# Tuning a minibinder against a glycine cleavage H protein

The starting design was a 94-residue minibinder against probable glycine cleavage system H protein 2 from Sulfurisphaera tokodaii.

Target: MANVSNCEIPENLLYFIEGKNTVWAKQEAPDVIVVGITDIAQTMAGKVVKVRLKKKGTKVERGKPVATMESGKWAGPVPAPASGEIIDVNPDVEKNPVLVNQDPYGKGWLVKMKVNNPEELKQLVTGSAAVSKLTELINSEKLQCKRL

Starting binder: DDDDYYDVIVIFRDENGRLQRRRRRFKFDDFFRDVRDYLERKGVPEDAKVLIVFDSGRVYGALLSDIYDDGIRFEVEIDSPDEDLEEIVENFFR

Folding the sequences together gives this model.
């Protein structure tokens, strides 16, 4: 577990880093991932007041939203880290959006996806490379993470 | 399917300076891009104020220049539920 400016960066996750709303993927099977937003993204968003998830069974292309979020300072999409199908959704985050801020890597998970082509996951960033890229974002935003 | 769309009210000044309120449906997948494209087609300049009333009931204010494919950063603090929409509109657009 890396920590940069109080931002937690699990080194065992895959990261989709194509904007400020950075996304983590946890591989649970060769073609199954759990998806959420990072400690960095939840900090930048501020208190999340609304989460809208794609429904179970929906097919989503990489880069298209699996969810959208609203806070007092921001509204934006959560991009799919890979193309696939939504196979599970977190009912708790729609009822209690602040879970995204409180436990972004745990209870704040958003969806599970069955990935069309597991080789696509190799395009995601992990380990020391992910820490390096996310540190660049932390530094450029002059970010100090906090959880609610 | 209604879950694939946002229903919003977009509030802006048109090219004649008149305040417009437009109920619009935008696809979930392209919402942030499409709301920006709509306002551009209405002639809203980059430095102009816009309000977006989300179907959640939340009201957000931004400059057109702050609307991107990957989200909207809001410039306006939206008051508690006690403030009605007309007061918000008047204060934001003065």
């Amino acid at each position: 577990m890396a920590n940069v400016s109080n931002c937690e960066i699990p080194e065992n996750l895959l990261y989709f880093i194509e904007g400020k709303n950075t996304v983590w993927a946890k591989q649970e099977a060769p073609d199954v991932i759990v998806v959420g937003i990072t400690d960095i993204a939840q900090t930048m968003a501020g208190k999340v007041v609304k989460v809208r998830l794609k429904k179970k069974g929906t097919k989503v292309e990489r880069g298209k939203p699996v969810a959208t979020m609203e806070s007092g300072k921001w509204a934006g999409p959560v991009p799919a880290p890979a193309s696939g199908e939504i196979i599970d959704v977190n009912p708790d985050v729609e009822k209690n959006p602040v879970l995204v801020n409180q436990d972004p890597y745990g209870k704040g998970w958003l969806v599970k996806m069955k990935v069309n082509n597991p080789e696509e996951l190799k395009q995601l960033v992990t380990g020391s490379a992910a820490v390096s890229k996310l540190t660049e974002l932390i530094n450029s935003e002059k970010l100090q993470c906090k959880r609610l | 399917d209604d879950d694939d769309y946002y229903d919003v009210i977009v509030i802006f000044r048109d090219e004649n300076g008149r305040l417009q309120r437009r109920r619009r449906r935008f696809k979930f997948d392209d919402f942030f891009r499409d709301v920006r494209d709509y306002l551009e087609r209405k002639g809203v300049p980059e430095d102009a104020k816009v309000l977006i009333v989300f179907d959640s009931g939340r009201v957000y204010g931004a400059l057109l220049s702050d609307i991107y494919d990957d989200g909207i950063r809001f410039e306006v603090e939206i008051d508690s539920p006690d403030e009605d929409l007309e007061e918000i509109v008047e204060n934001f657009f003065r």

All structures and binding changes here are computer predictions, not observations.

The binder's Phe28 lay against target Arg52, Lys54, Pro65, Ala67 and Thr68, and its Phe32 against target Ala75, Gly76 and Pro77. Aspartates formed salt bridges with target lysines and Arg52, while binder Ile72 and Phe74 paired backbones with target Ala75 and Lys73.

## 1. Y6I/R58N/D70E

Y6I/R58N/D70E in the binder was predicted to favor binding, and became the working design. Binder Asn58 traded arginine's contact with target Val49 for a hydrogen bond to target Glu70. The binder's own Glu70 gained a backbone hydrogen bond to target Trp74, while Ile6 kept target Arg52 but lost Thr68. The new bonds may have outweighed the losses.

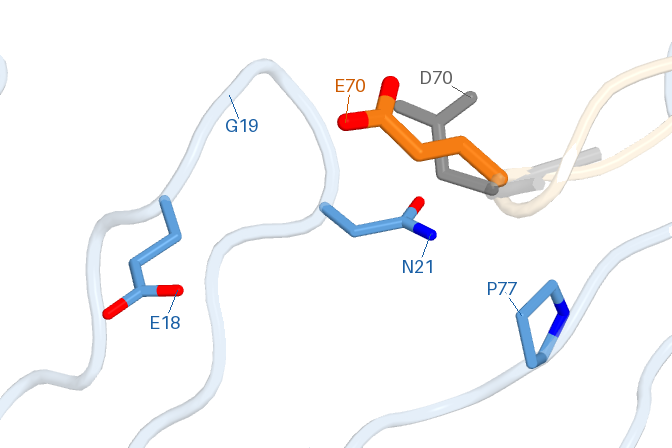
D70E near target Glu18, Gly19, Asn21 and Pro77, with the old side chain gray, the new orange and the target blue. These views use one predicted model apiece and draw its polar contacts as dashes; some don't hold up in repeat predictions, and the text doesn't count them.

## 2. D30N/E70I

For the binder carrying D30N/E70I, predicted association was weaker than for the working design. Neutral Asn30 lost the salt bridge to target Lys64, and Ile70 lost the bond to target Trp74. Either loss could have been responsible.

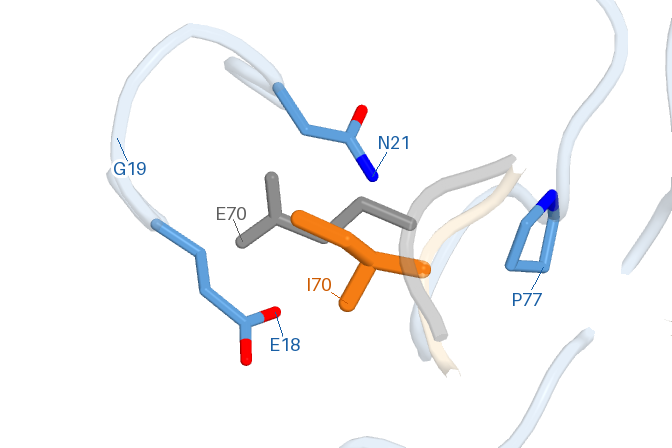
E70I near target Glu18, Gly19, Asn21 and Pro77.

## 3. D4G/F28Y/R73Y

D4G/F28Y/R73Y was computed to be detrimental. Binder Tyr28 hydrogen-bonded to the target backbone at Arg52 and Thr68 but stopped packing on Arg52. Tyr73 added contact with target Lys20, and Gly4 lost a marginal one with Lys54. Perhaps a hydroxyl suited the site around position 28 poorly.

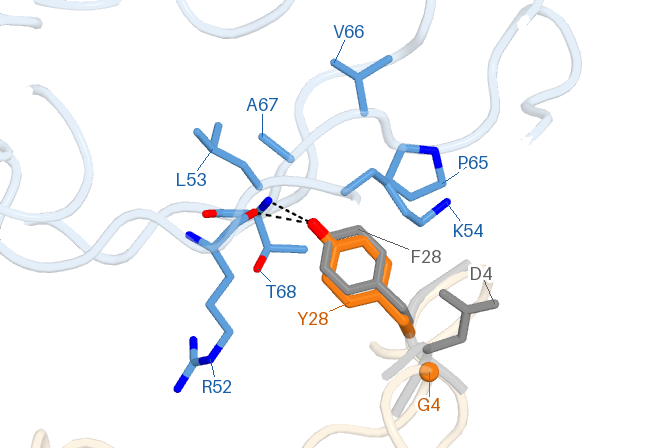
F28Y and D4G with target Arg52, Lys54, Pro65, Ala67 and Thr68.

## 4. F32L/R73Q

With F32L/R73Q, the binder was expected to bind less tightly. Leu32 only grazed target Ala75, Gly76 and Pro77, a patch probably better covered by a flat ring. Gln73 loosened contact with target Trp74, and binder Ile6 lost target Arg52.

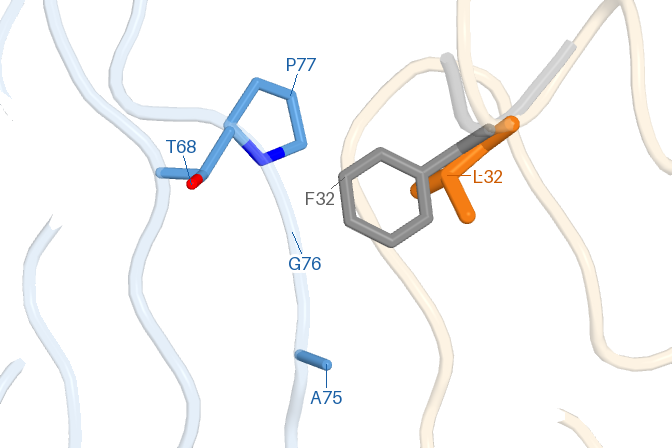
F32L with target Thr68, Ala75, Gly76 and Pro77.

## 5. F28M/F74G

The F28M/F74G variant looked like a better binder in the model and became the working design. Met28 kept phenylalanine's partners, and binder Ile6 gained target Thr68, although Gly74 lost its packing and backbone bond with target Lys73. Flexible methionine may have fitted more comfortably, but neither change was tested alone.

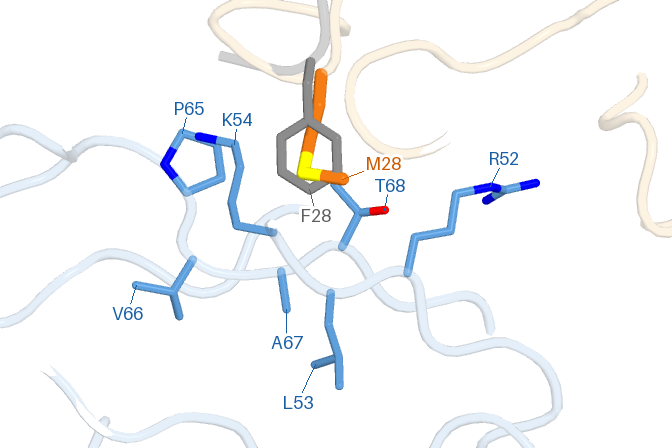
F28M with target Arg52, Lys54, Pro65, Ala67 and Thr68.

## 6. D3Y/I6P

Once D3Y/I6P was introduced, predicted binding loosened. Tyr3 lost aspartate's faint contact with target Lys55. Pro6 kept target Arg52 but ceded Thr68 to binder Tyr5, and binder Ser56 lost target Lys50. Proline, lacking a backbone NH, may have disturbed the first strand.

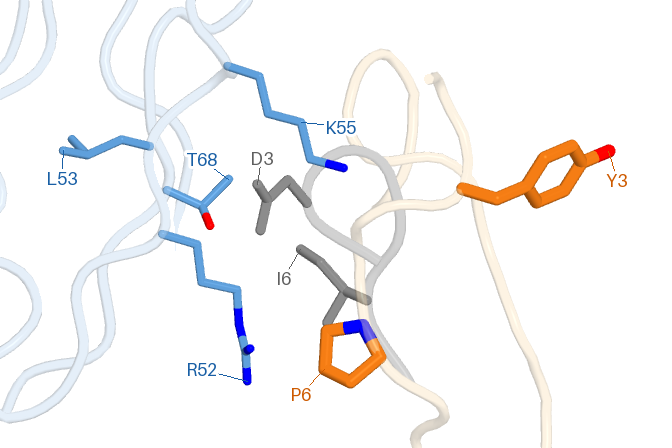
I6P and D3Y with target Arg52, Lys55 and Thr68.

## 7. D4L/G74D

D4L/G74D had a neutral influence on predicted binding and was not kept. Leu4 settled against target Lys54, and Asp74 restored packing and backbone pairing with target Lys73. The contacts do not explain why this brought no gain.

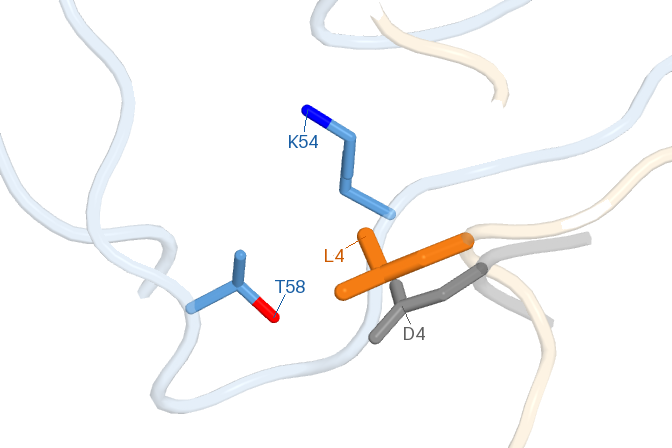
D4L with target Lys54 and Thr58.

## 8. V76L/V89T

For the binder carrying V76L/V89T, modelled association was favored, making it the working design. Valine had made no steady contact, whereas Leu76 packed on target Gly72 and paired backbones with it. Binder Asp29 gained contact with target Pro65, and binder Arg33 no longer sat near the like-charged target Lys64. Thr89 stayed off the interface, so leucine was the likelier contributor.

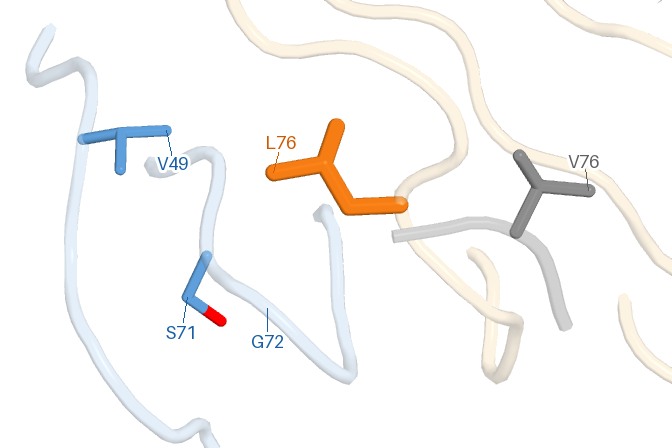
V76L with target Val49, Ser71 and Gly72, the old binder overlaid on the new pose.

## 9. R22V/D55E

R22V/D55E was predicted to be detrimental. Glu55 preserved the salt bridge to target Arg52, and position 22 touched the target neither before nor after. However, binder Arg33 approached target Lys64 again, and binder Gly74 lost a backbone bond it had regained with target Lys73, suggesting an indirect cost.

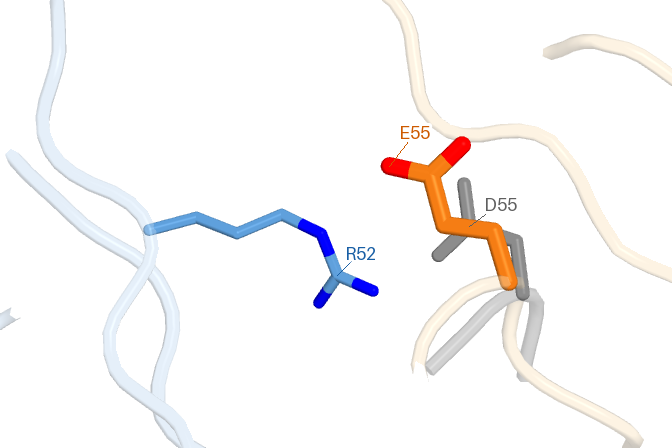
D55E with target Arg52.

## 10. I72Y/G74W

With I72Y/G74W, the binder was expected to bind far less tightly. Tyr72 packed on target Trp74, but binder positions 72, 74 and 76 all lost their backbone pairing. Binder Tyr60 and Glu70 also lost target Trp74, and the new tryptophan found no steady partner. The bulky pair probably dislodged this whole stretch.

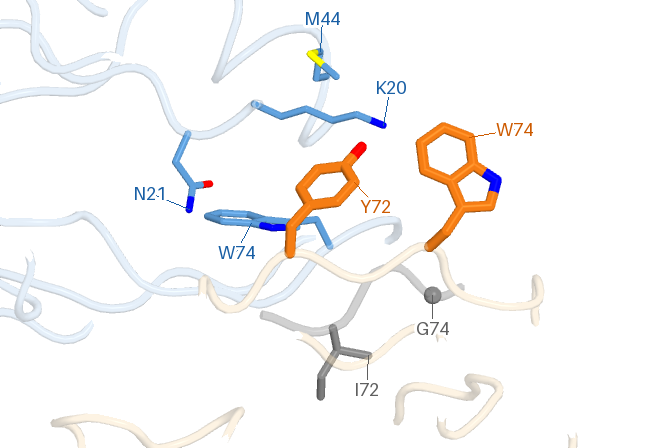
I72Y and G74W with target Lys20, Asn21, Met44 and Trp74, the old binder overlaid on the new pose.

## 11. R73E/I78S

The R73E/I78S variant looked neither better nor worse in the model, so the working design stood. Glu73 removed a like-charge encounter with target Lys20 but formed no salt bridge, and position 78 remained out of contact. That repulsion may have mattered little.

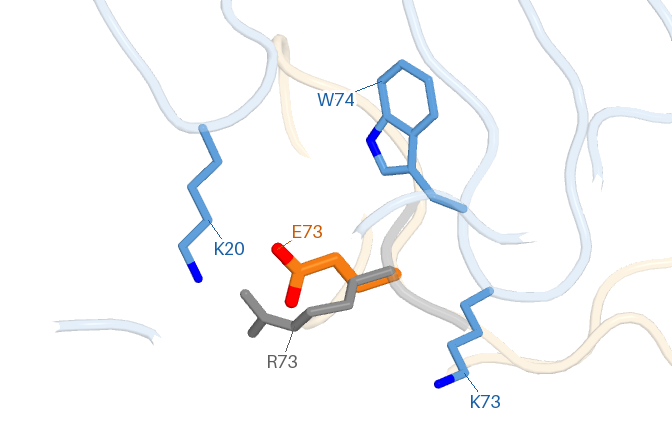
R73E with target Lys20, Lys73 and Trp74.

## 12. D29E/Y60N/L76T

Once D29E/Y60N/L76T was introduced, the binder was predicted to hold more loosely. Glu29 lost the salt bridge to target Lys54. Asn60 hydrogen-bonded to the target backbone at Ser71 and Gly72 but gave up tyrosine's packing on target Glu70, Ser71, Trp74 and Ala75. Thr76 lost its pairing with target Gly72. New polar contacts apparently could not compensate.

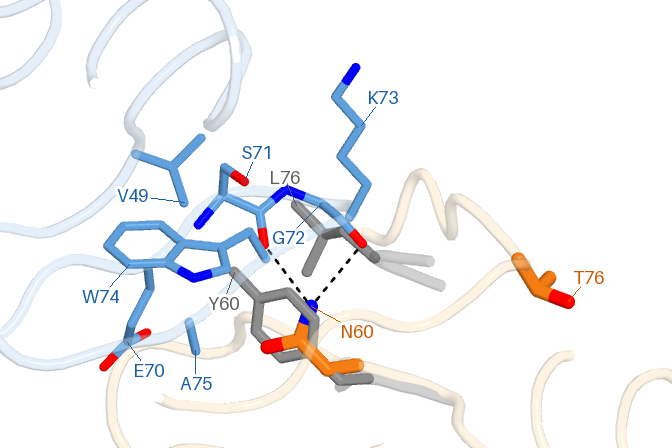
Y60N and L76T with target Val49 and Glu70 through Ala75.

## 13. D29P/F32T

D29P/F32T strongly disfavored binding in the prediction. Pro29 kept target Pro65 but lost the Lys54 salt bridge, and small Thr32 scarcely reached target Ala75 through Pro77. Binder Ile6 and Met28 also lost target Arg52, suggesting that the disruption spread.

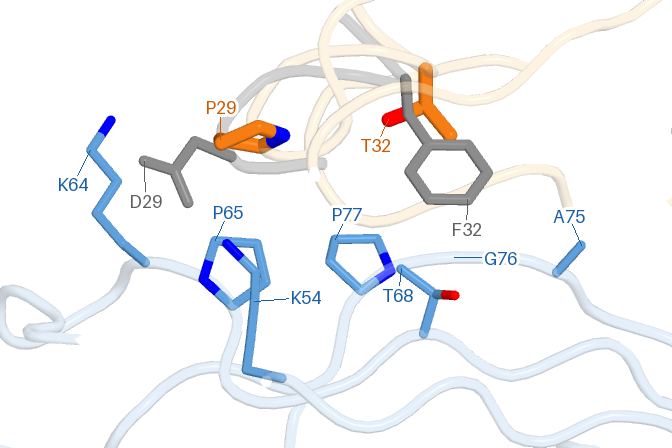
D29P and F32T with target Lys54, Lys64, Pro65 and Ala75 through Pro77.

## 14. F32I/L76K

For the binder carrying F32I/L76K, computed association was disfavored. Ile32 only brushed target Ala75 and Pro77, again suggesting that hydrophobicity alone could not replace the ring. Lys76 lost both packing and backbone pairing with target Gly72.

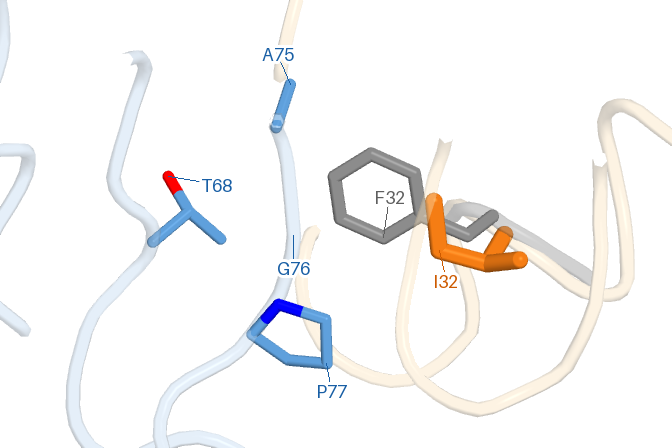
F32I with target Thr68, Ala75, Gly76 and Pro77.

## 15. I6R/L76V

I6R/L76V was modelled as detrimental. Arg6 put a positive charge beside target Arg52 and lost target Thr68. Returning to Val76 removed the Gly72 contacts, and binder Tyr60 lost target Glu70 and Ser71 as packing partners. New hydrogen bonds from binder Glu70 and Arg73 apparently did not make up for this.

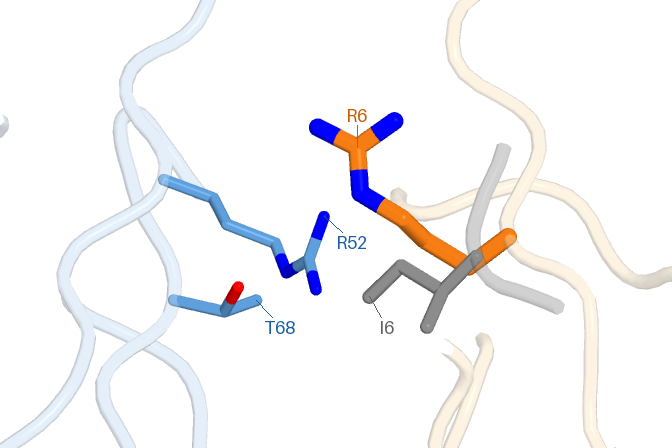
I6R with target Arg52 and Thr68.

## What this target wants

Candidate 8 was the best overall, carrying Y6I/F28M/R58N/D70E/F74G/V76L/V89T. It was predicted to bind far better than the start, with a confidently modelled interface.

Final binder: DDDDYIDVIVIFRDENGRLQRRRRRFKMDDFFRDVRDYLERKGVPEDAKVLIVFDSGNVYGALLSDIYDEGIRGELEIDSPDEDLEEITENFFR

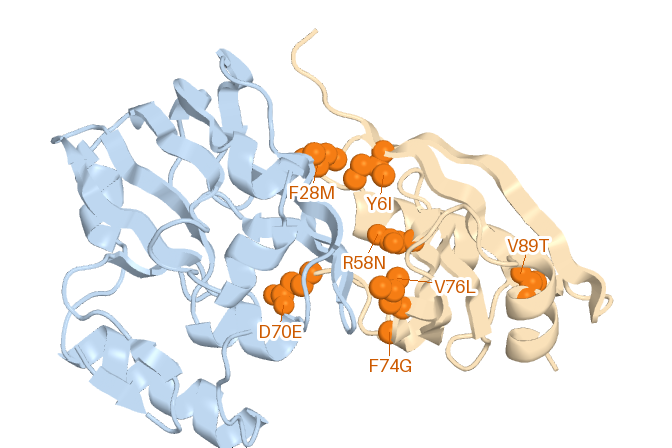
The final complex, with the target pale blue, the binder pale orange and changed side chains as orange spheres.

Because changes came in groups, individual preferences remain inferences. The predictions favor nonpolar Ile6 and Met28 against target Arg52 and Thr68, aromatic Phe32 over target Ala75 through Pro77, and Tyr60 against target Glu70 and Trp74. They favor aspartates at binder positions 29, 30 and 55, facing target Lys54, Lys64 and Arg52, with Ser56 and Asn58 hydrogen-bonding to target Glu70. Binder Glu70, Ile72, Gly74 and Leu76 supply backbone bonds along target Gly72 through Ala75.

The predictions argue against smaller side chains at binder positions 32 and 60, proline or arginine at 6, bulky aromatics at 72 and 74 together, and valine, threonine or lysine in place of Leu76.